Q: The target is a SnoaL-like domain protein from Roseobacteraceae: MSDAIIQFFAAWGMEDAEARATSIRDSVAPAFHYLDPRTPEPISSFDDLVAYVAMYTQFAPGASAEVRNLSETSGHFRATVAFCMADGQVQMGQYFIECDTDNRPLRLIGFAGLGDPA

The starting binder is a nanobody, numbered sequentially: QVQLVESGGGLVQAGGSLRLSCAASGRTESIYIMAWFRRAPGKEREFVAAIFPKSGIAYYTDSVKGRFTISRDHAKNTVSLQMNSLRPEDTAVYYCAAVRLGPNGELRILSWGQGTRVTVSA

Here is the predicted structure of the unmutated complex.
């Protein structure tokens, strides 16, 4: 499993803002692009990504994220992520993640839910 | 200091729409994010939506995604929340907030608006 992917999502539950920002910065590639259903435009600056994750951790106290499954094909990953609220509610998402040659996430694209079969 | 003036609240039937507005004035150069929060009766204040005013990047809590749209209006330092397909559970006092990014990556509220009441009847 890619340690950088695990590290990135673990940051979504870190209370210490400086440690959270450092963990995010250390996990993603310098030229990263982050997109999920809540972000109609890609996030590509560290300050914006840090602020985005901080909105989750600070505005939903006790919330966290956990990678529940990780699959790889030639440097491309499908990560199944549980977004856990303090009240016990869990929202599932899946991410397509492309890593750079240093195995750091370069492109992260999130999808809501687990995908309903046709 | 940043001053926030909200408008647009009211009573609407389920399925209806409302548009909230928030105008920021004062020392607005330190604003990194403009956000909407809400407080329903008997509940704590919860996050609804945010926008990065410079880039236009927006973020929504799950319960409002696809129904609410936050946008920066053509008037400087004004942010709107278009609320469509309203449900009774959207009933709350809605607060505008101006937010800065601190040096350690912490979000800090610069100021709150006074709130505008939204009531959605069944």
């Amino acid at each position: 499993m890619s340690d950088a992917i695990i590290q990135f999502f673990a940051a979504w539950g870190m209370e210490d803002a400086e440690a959270r920002a450092t963990s995010i910065r250390d996990s993603v590639a310098p030229a990263f692009h982050y997109l999920d259903p809540r972000t109609p435009e890609p996030i590509s600056s560290f300050d914006d990504l840090v602020a985005y994750v901080a909105m989750y951790t600070q505005f939903a106290p006790g919330a966290s994220a956990e990678v529940r499954n990780l699959s790889e094909t030639s440097g491309h990953f499908r990560a199944t992520v549980a977004f856990c609220m303090a009240d016990g509610q869990v929202q599932m998402g899946q991410y397509f993640i492309e890593c750079d040659t240093d195995n750091r996430p370069l492109r992260l694209i999130g999808f809501a839910g687990l995908g309903d079969p046709a | 200091q940043v001053q926030l003036v909200e408008s647009g609240g009211g009573l609407v039937q389920a399925g209806g729409s409302l548009r909230l507005s928030c105008a920021a004035s004062g020392r607005t150069e330190s604003i990194y994010i403009m956000a909407w929060f809400r407080r329903a009766p008997g509940k704590e204040r919860e996050f609804v939506a945010a926008i990065f005013p410079k880039s236009g990047i927006a973020y929504y809590t799950d319960s409002v995604k696809g129904r609410f749209t936050i946008s920066r209006d053509h008037a400087k330092n004004t942010v709107s929340l278009q609320m469509n397909s309203l449900r009774p559970e959207d009933t709350a006092v809605y607060y505008c907030a101006a937010v800065r990014l601190g040096p350690n990556g912490e979000l800090r509220i610069l100021s709150w608006g006074q709130g505008t009441r939204v009531t959605v009847s069944a």

A: All structures and binding changes here are computed predictions, unconfirmed by measurement.

Q: The first trial makes Y32H in CDR1 and F52H in CDR2. Y32 touches target D47 and A51 and hydrogen-bonds to D48; F52 lies against target D48, A51 and M55. Do these substitutions weaken the interaction?

A: Yes, predicted binding weakens sharply, and no reliable pose emerges. Histidine may be too small and polar to replace one or both rings.

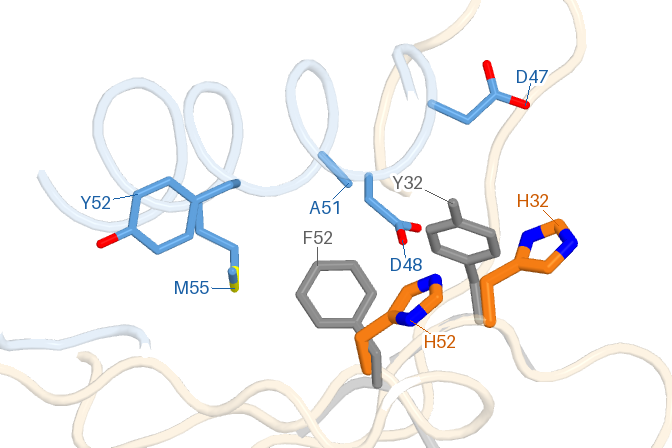
Y32H and F52H overlaid on the earlier pose near target D47, D48, A51 and M55, with old side chains gray, new ones orange and target residues blue. Throughout, dashed lines are the polar contacts of just the one model drawn; the text counts only contacts that most of the models share.

Q: Next come Y32N and, in CDR3, L101N. Both original residues rest on target D47 and A51. Is this an improvement over the running best?

A: No, it is a large predicted step backward, with an uncertain pose. Small amides probably cover target A51 poorly.

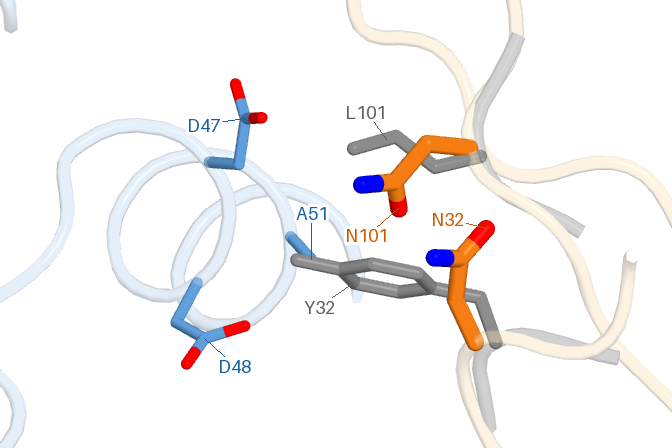
Y32N and L101N beside target D47, D48 and A51.

Q: L101V shortens that leucine, and E106P replaces a CDR3 glutamate that grazes target A17 and Q58. Is the pair favourable or unfavourable?

A: Strongly unfavourable in the prediction, which cannot place the binder reliably. Valine may lack reach, or proline may distort the loop.

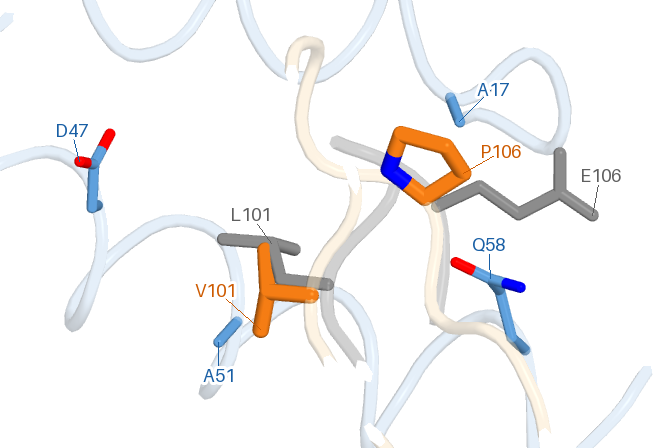
L101V and E106P with target A17, D47, A51 and Q58.

Q: R100E and G102L alter CDR3 residues without lasting target contacts. Do they weaken binding?

A: No, predicted binding is essentially unaffected, and the starting design stays. Neither new residue engages the target. Binder Y32 loses its hydrogen bonds to target D48, but binder S55 gains one and binder Y60 gains contact with target P40, perhaps compensating.

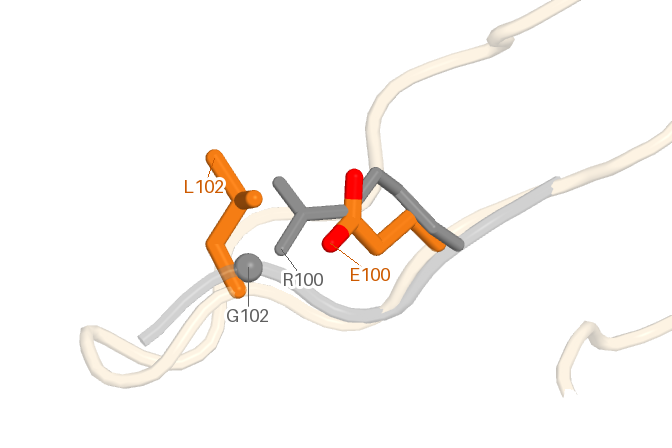
R100E and G102L, with no target residue close enough to draw.

Q: I57T changes a CDR2 residue resting on target I43, and P103S a CDR3 residue with no stable contact. Is this an improvement?

A: Yes, a predicted improvement, and both enter the running best. T57 only brushes target E41, S103 stays unengaged, and binder Y60 loses a backbone hydrogen bond to target R38. These contacts do not explain the gain, though threonine may suit a polar edge.

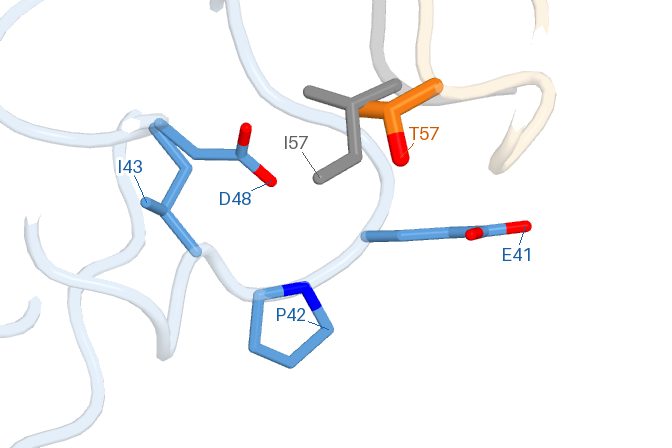
I57T near target E41, P42, I43 and D48.

Q: Now N104W and L107S, in CDR3. N104 pairs backbone to backbone with target E18. L107 touches target A51, A54, M55 and F59, and its backbone bonds to Q58. Favourable or unfavourable?

A: Very unfavourable, as computed, with no dependable pose. Serine probably cannot cover leucine's hydrophobic patch, though tryptophan's bulk may also matter.

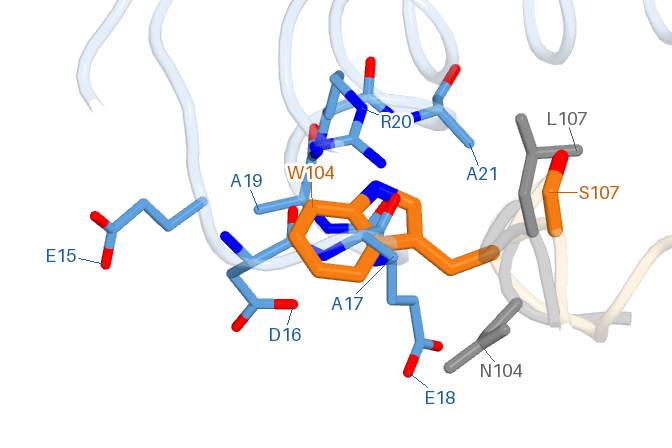
N104W and L107S overlaid on the earlier pose, with target E15 through A21.

Q: G105H and E106Y replace CDR3 residues that skim the target, both near its A17 and Q58. Do they weaken the interaction?

A: Yes, greatly, in the prediction. H105 meets target A21, F46 and V50, while Y106 settles against target A17 and Q58. Added contact need not help: the loop may depend on glycine's smallness or flexibility.

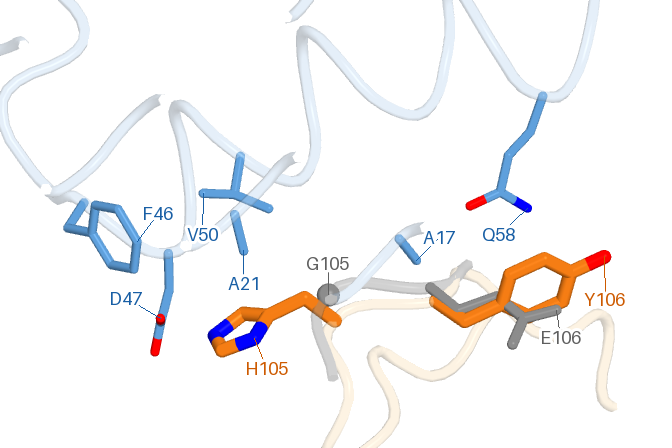
G105H and E106Y among target A17, A21, F46, V50 and Q58.

Q: N104W returns with G105V, replacing the asparagine at target E18 and the neighbouring glycine. Is this better than the running best?

A: No, predicted binding is far worse, and the binder sits differently. W104 reaches target residues including P37, R38 and F83, and V105 meets target Y56 and F83. The original arrangement may not accommodate such a bulky turn.

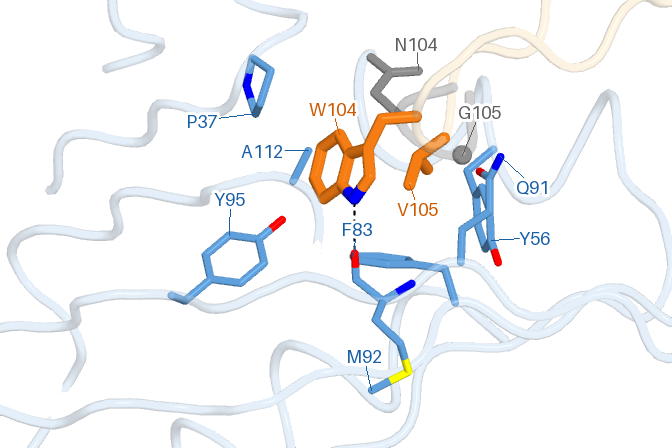
N104W and G105V near target P37, Y56, F83 and Q91, with the old binder overlaid on the new pose.

Q: G56E in CDR2 and R108K in CDR3 change residues with no persistent target partner. Are they favourable or unfavourable?

A: Neither; the prediction looks neutral, so they are not kept. Both positions remain unengaged, which may explain the tolerance, although binder S55 gains a bond to target D48 and binder I109 meets target F59.

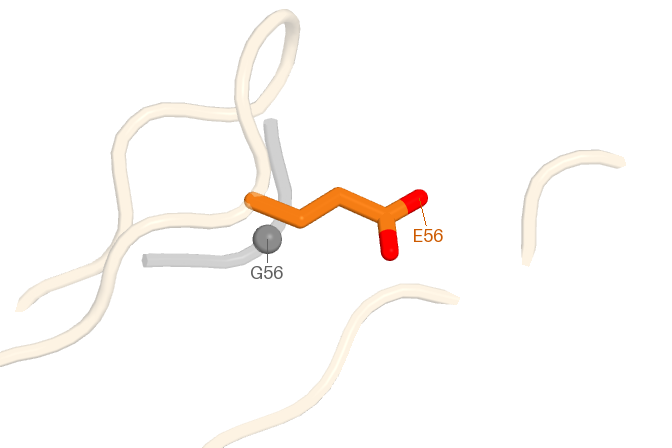
G56E, with no target residue within drawing range.

Q: P53I in CDR2 and V99I in CDR3 also replace residues without steady contacts. Do they weaken binding?

A: No, the modelled interaction tightens, and both join the running best. I99 lightly touches target M55, while I53 finds no partner. Binder S55 bonds to target D48, and binder F52 leaves target A51. Extra hydrophobic coverage or a reshaped CDR2 might help, but neither substitution can be credited alone.

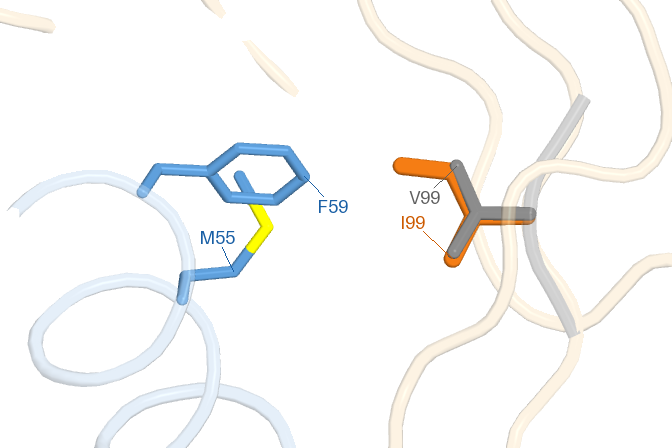
V99I beside target M55 and F59.

Q: Next are T57F and N104M. T57 grazes target E41, P42 and I43, and N104 still pairs with target E18. Is this an improvement?

A: No, it is a large predicted setback. F57 lies against target R38, T39, P40 and Y52, while binder Y60 loses its backbone bond to target R38. M104 touches target E18 without the backbone pairing. The lost hydrogen bonds may outweigh the added packing.

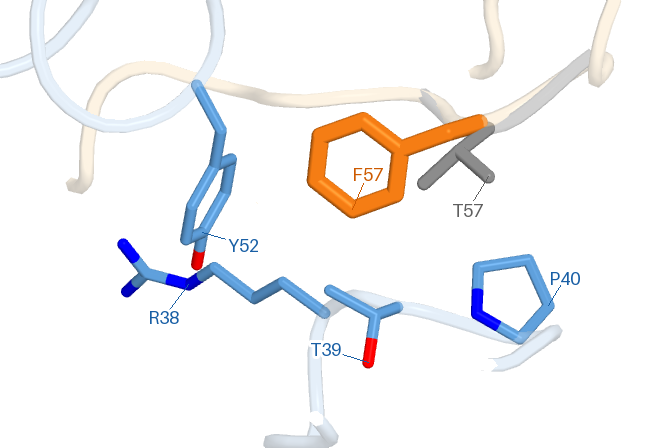
T57F near target R38, T39, P40 and Y52, with the old binder overlaid on the new pose.

Q: F52S removes the ring on target D48, and N104V replaces the asparagine at target E18. Favourable or unfavourable?

A: Strongly unfavourable, by prediction. S52 loses hold of the target, and V104 touches target E18 but lacks the backbone bond. Either loss could matter; asparagine may support a turn shape that permits that bond.

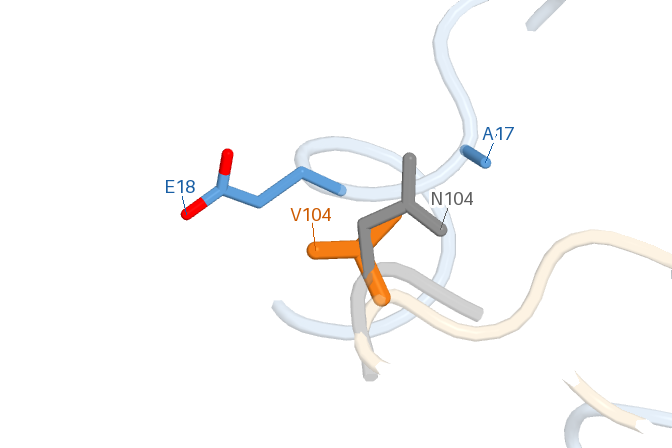
N104V beside target A17 and E18.

Q: In CDR3, L107Y replaces the leucine on target A51, A54 and M55, and I109V shortens the isoleucine on target F59. Do they weaken the interaction?

A: Yes, expected binding falls steeply, and the pose is unresolved. Tyrosine may crowd the target helix, while valine may cover less of it.

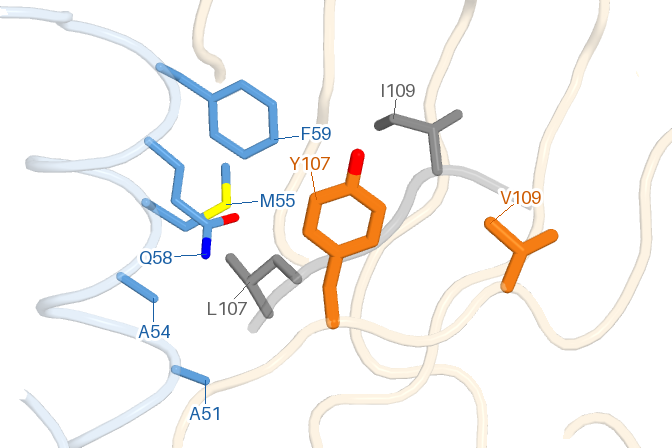
L107Y and I109V with target A51, A54, M55, Q58 and F59.

Q: Y32A removes the tyrosine at target D47, D48 and A51, and T57I restores isoleucine where threonine skims target E41 through I43. Does this improve on the running best?

A: No, it is predicted to be much worse. A32 has no lasting contact, and I57 only brushes that stretch and target D48. The missing ring is a likely cause, though the reversion may contribute.

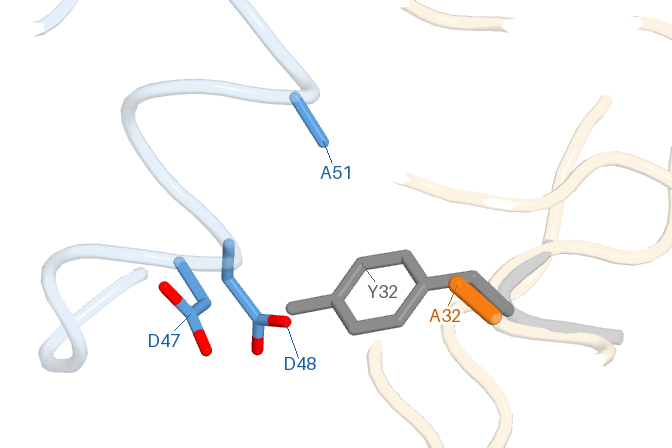
Y32A near target D47, D48 and A51.

Q: Y32S replaces the same tyrosine, and L110D a CDR3 leucine with no regular target contact. Is that favourable or unfavourable?

A: Highly unfavourable, as modelled. Neither new residue engages the target. Serine's hydroxyl probably cannot reach as tyrosine's does, and aspartate may unsettle the loop's base.

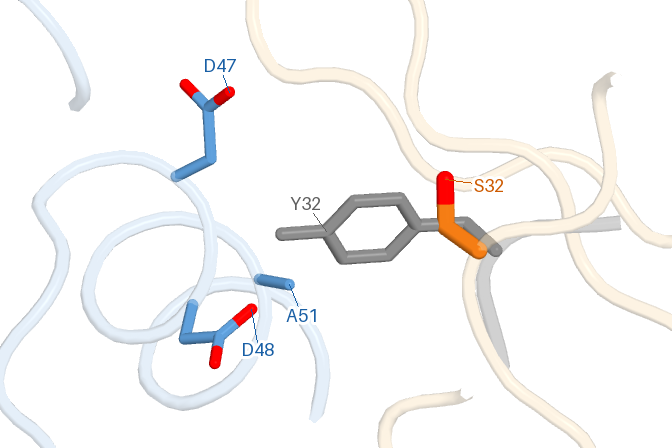
Y32S near target D47, D48 and A51.

Q: G56E returns with R100D, and neither original residue holds a target contact. Does the pair weaken binding?

A: Yes, predicted binding weakens. Both positions stay unengaged, and gains elsewhere, such as binder I99 and L107 meeting target F59, do not explain it. Acidic residues at each position appeared in separate neutral trials, so their combined charge may be too much for this acidic target.

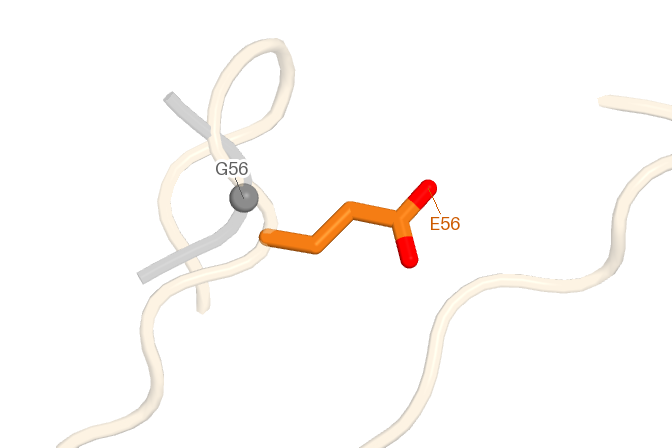
G56E, with no target residue near enough to show.

Q: Which design is best overall?

A: The one carrying P53I, I57T, V99I and P103S, predicted to bind far better than the start, with a confidently modelled interface: QVQLVESGGGLVQAGGSLRLSCAASGRTESIYIMAWFRRAPGKEREFVAAIFIKSGTAYYTDSVKGRFTISRDHAKNTVSLQMNSLRPEDTAVYYCAAIRLGSNGELRILSWGQGTRVTVSA

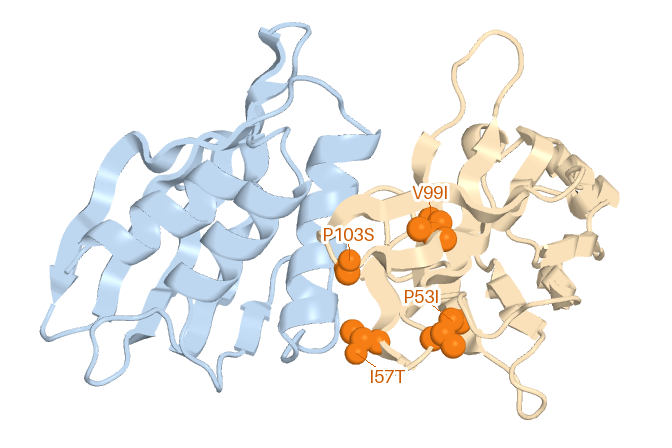
The final complex, with the target pale blue, the binder pale orange and side chains that differ from the start as orange spheres.

Q: What does this target want from a binder?

A: The predictions favour hydrophobic coverage of the target helix bearing A51, A54, M55 and F59, supplied by binder L101, L107 and I109 and framework F37, F47 and Y59. Around target D48, they favour tyrosine at binder position 32 and phenylalanine at 52, with S55 adding a hydrogen bond. At the edges, they favour a compact N104 and G105 turn that preserves backbone pairing with target E18, while binder Y60 and D62 hold target R38 through a backbone bond and a salt bridge.

Because substitutions come in pairs, individual preferences remain inferences. The predicted gains come from changes at the margins, including a small polar residue at binder position 57. The predictions argue against shrinking the main aromatic and leucine contacts or making them polar, adding bulk at binder positions 104, 105 or 107, and accumulating negative charge.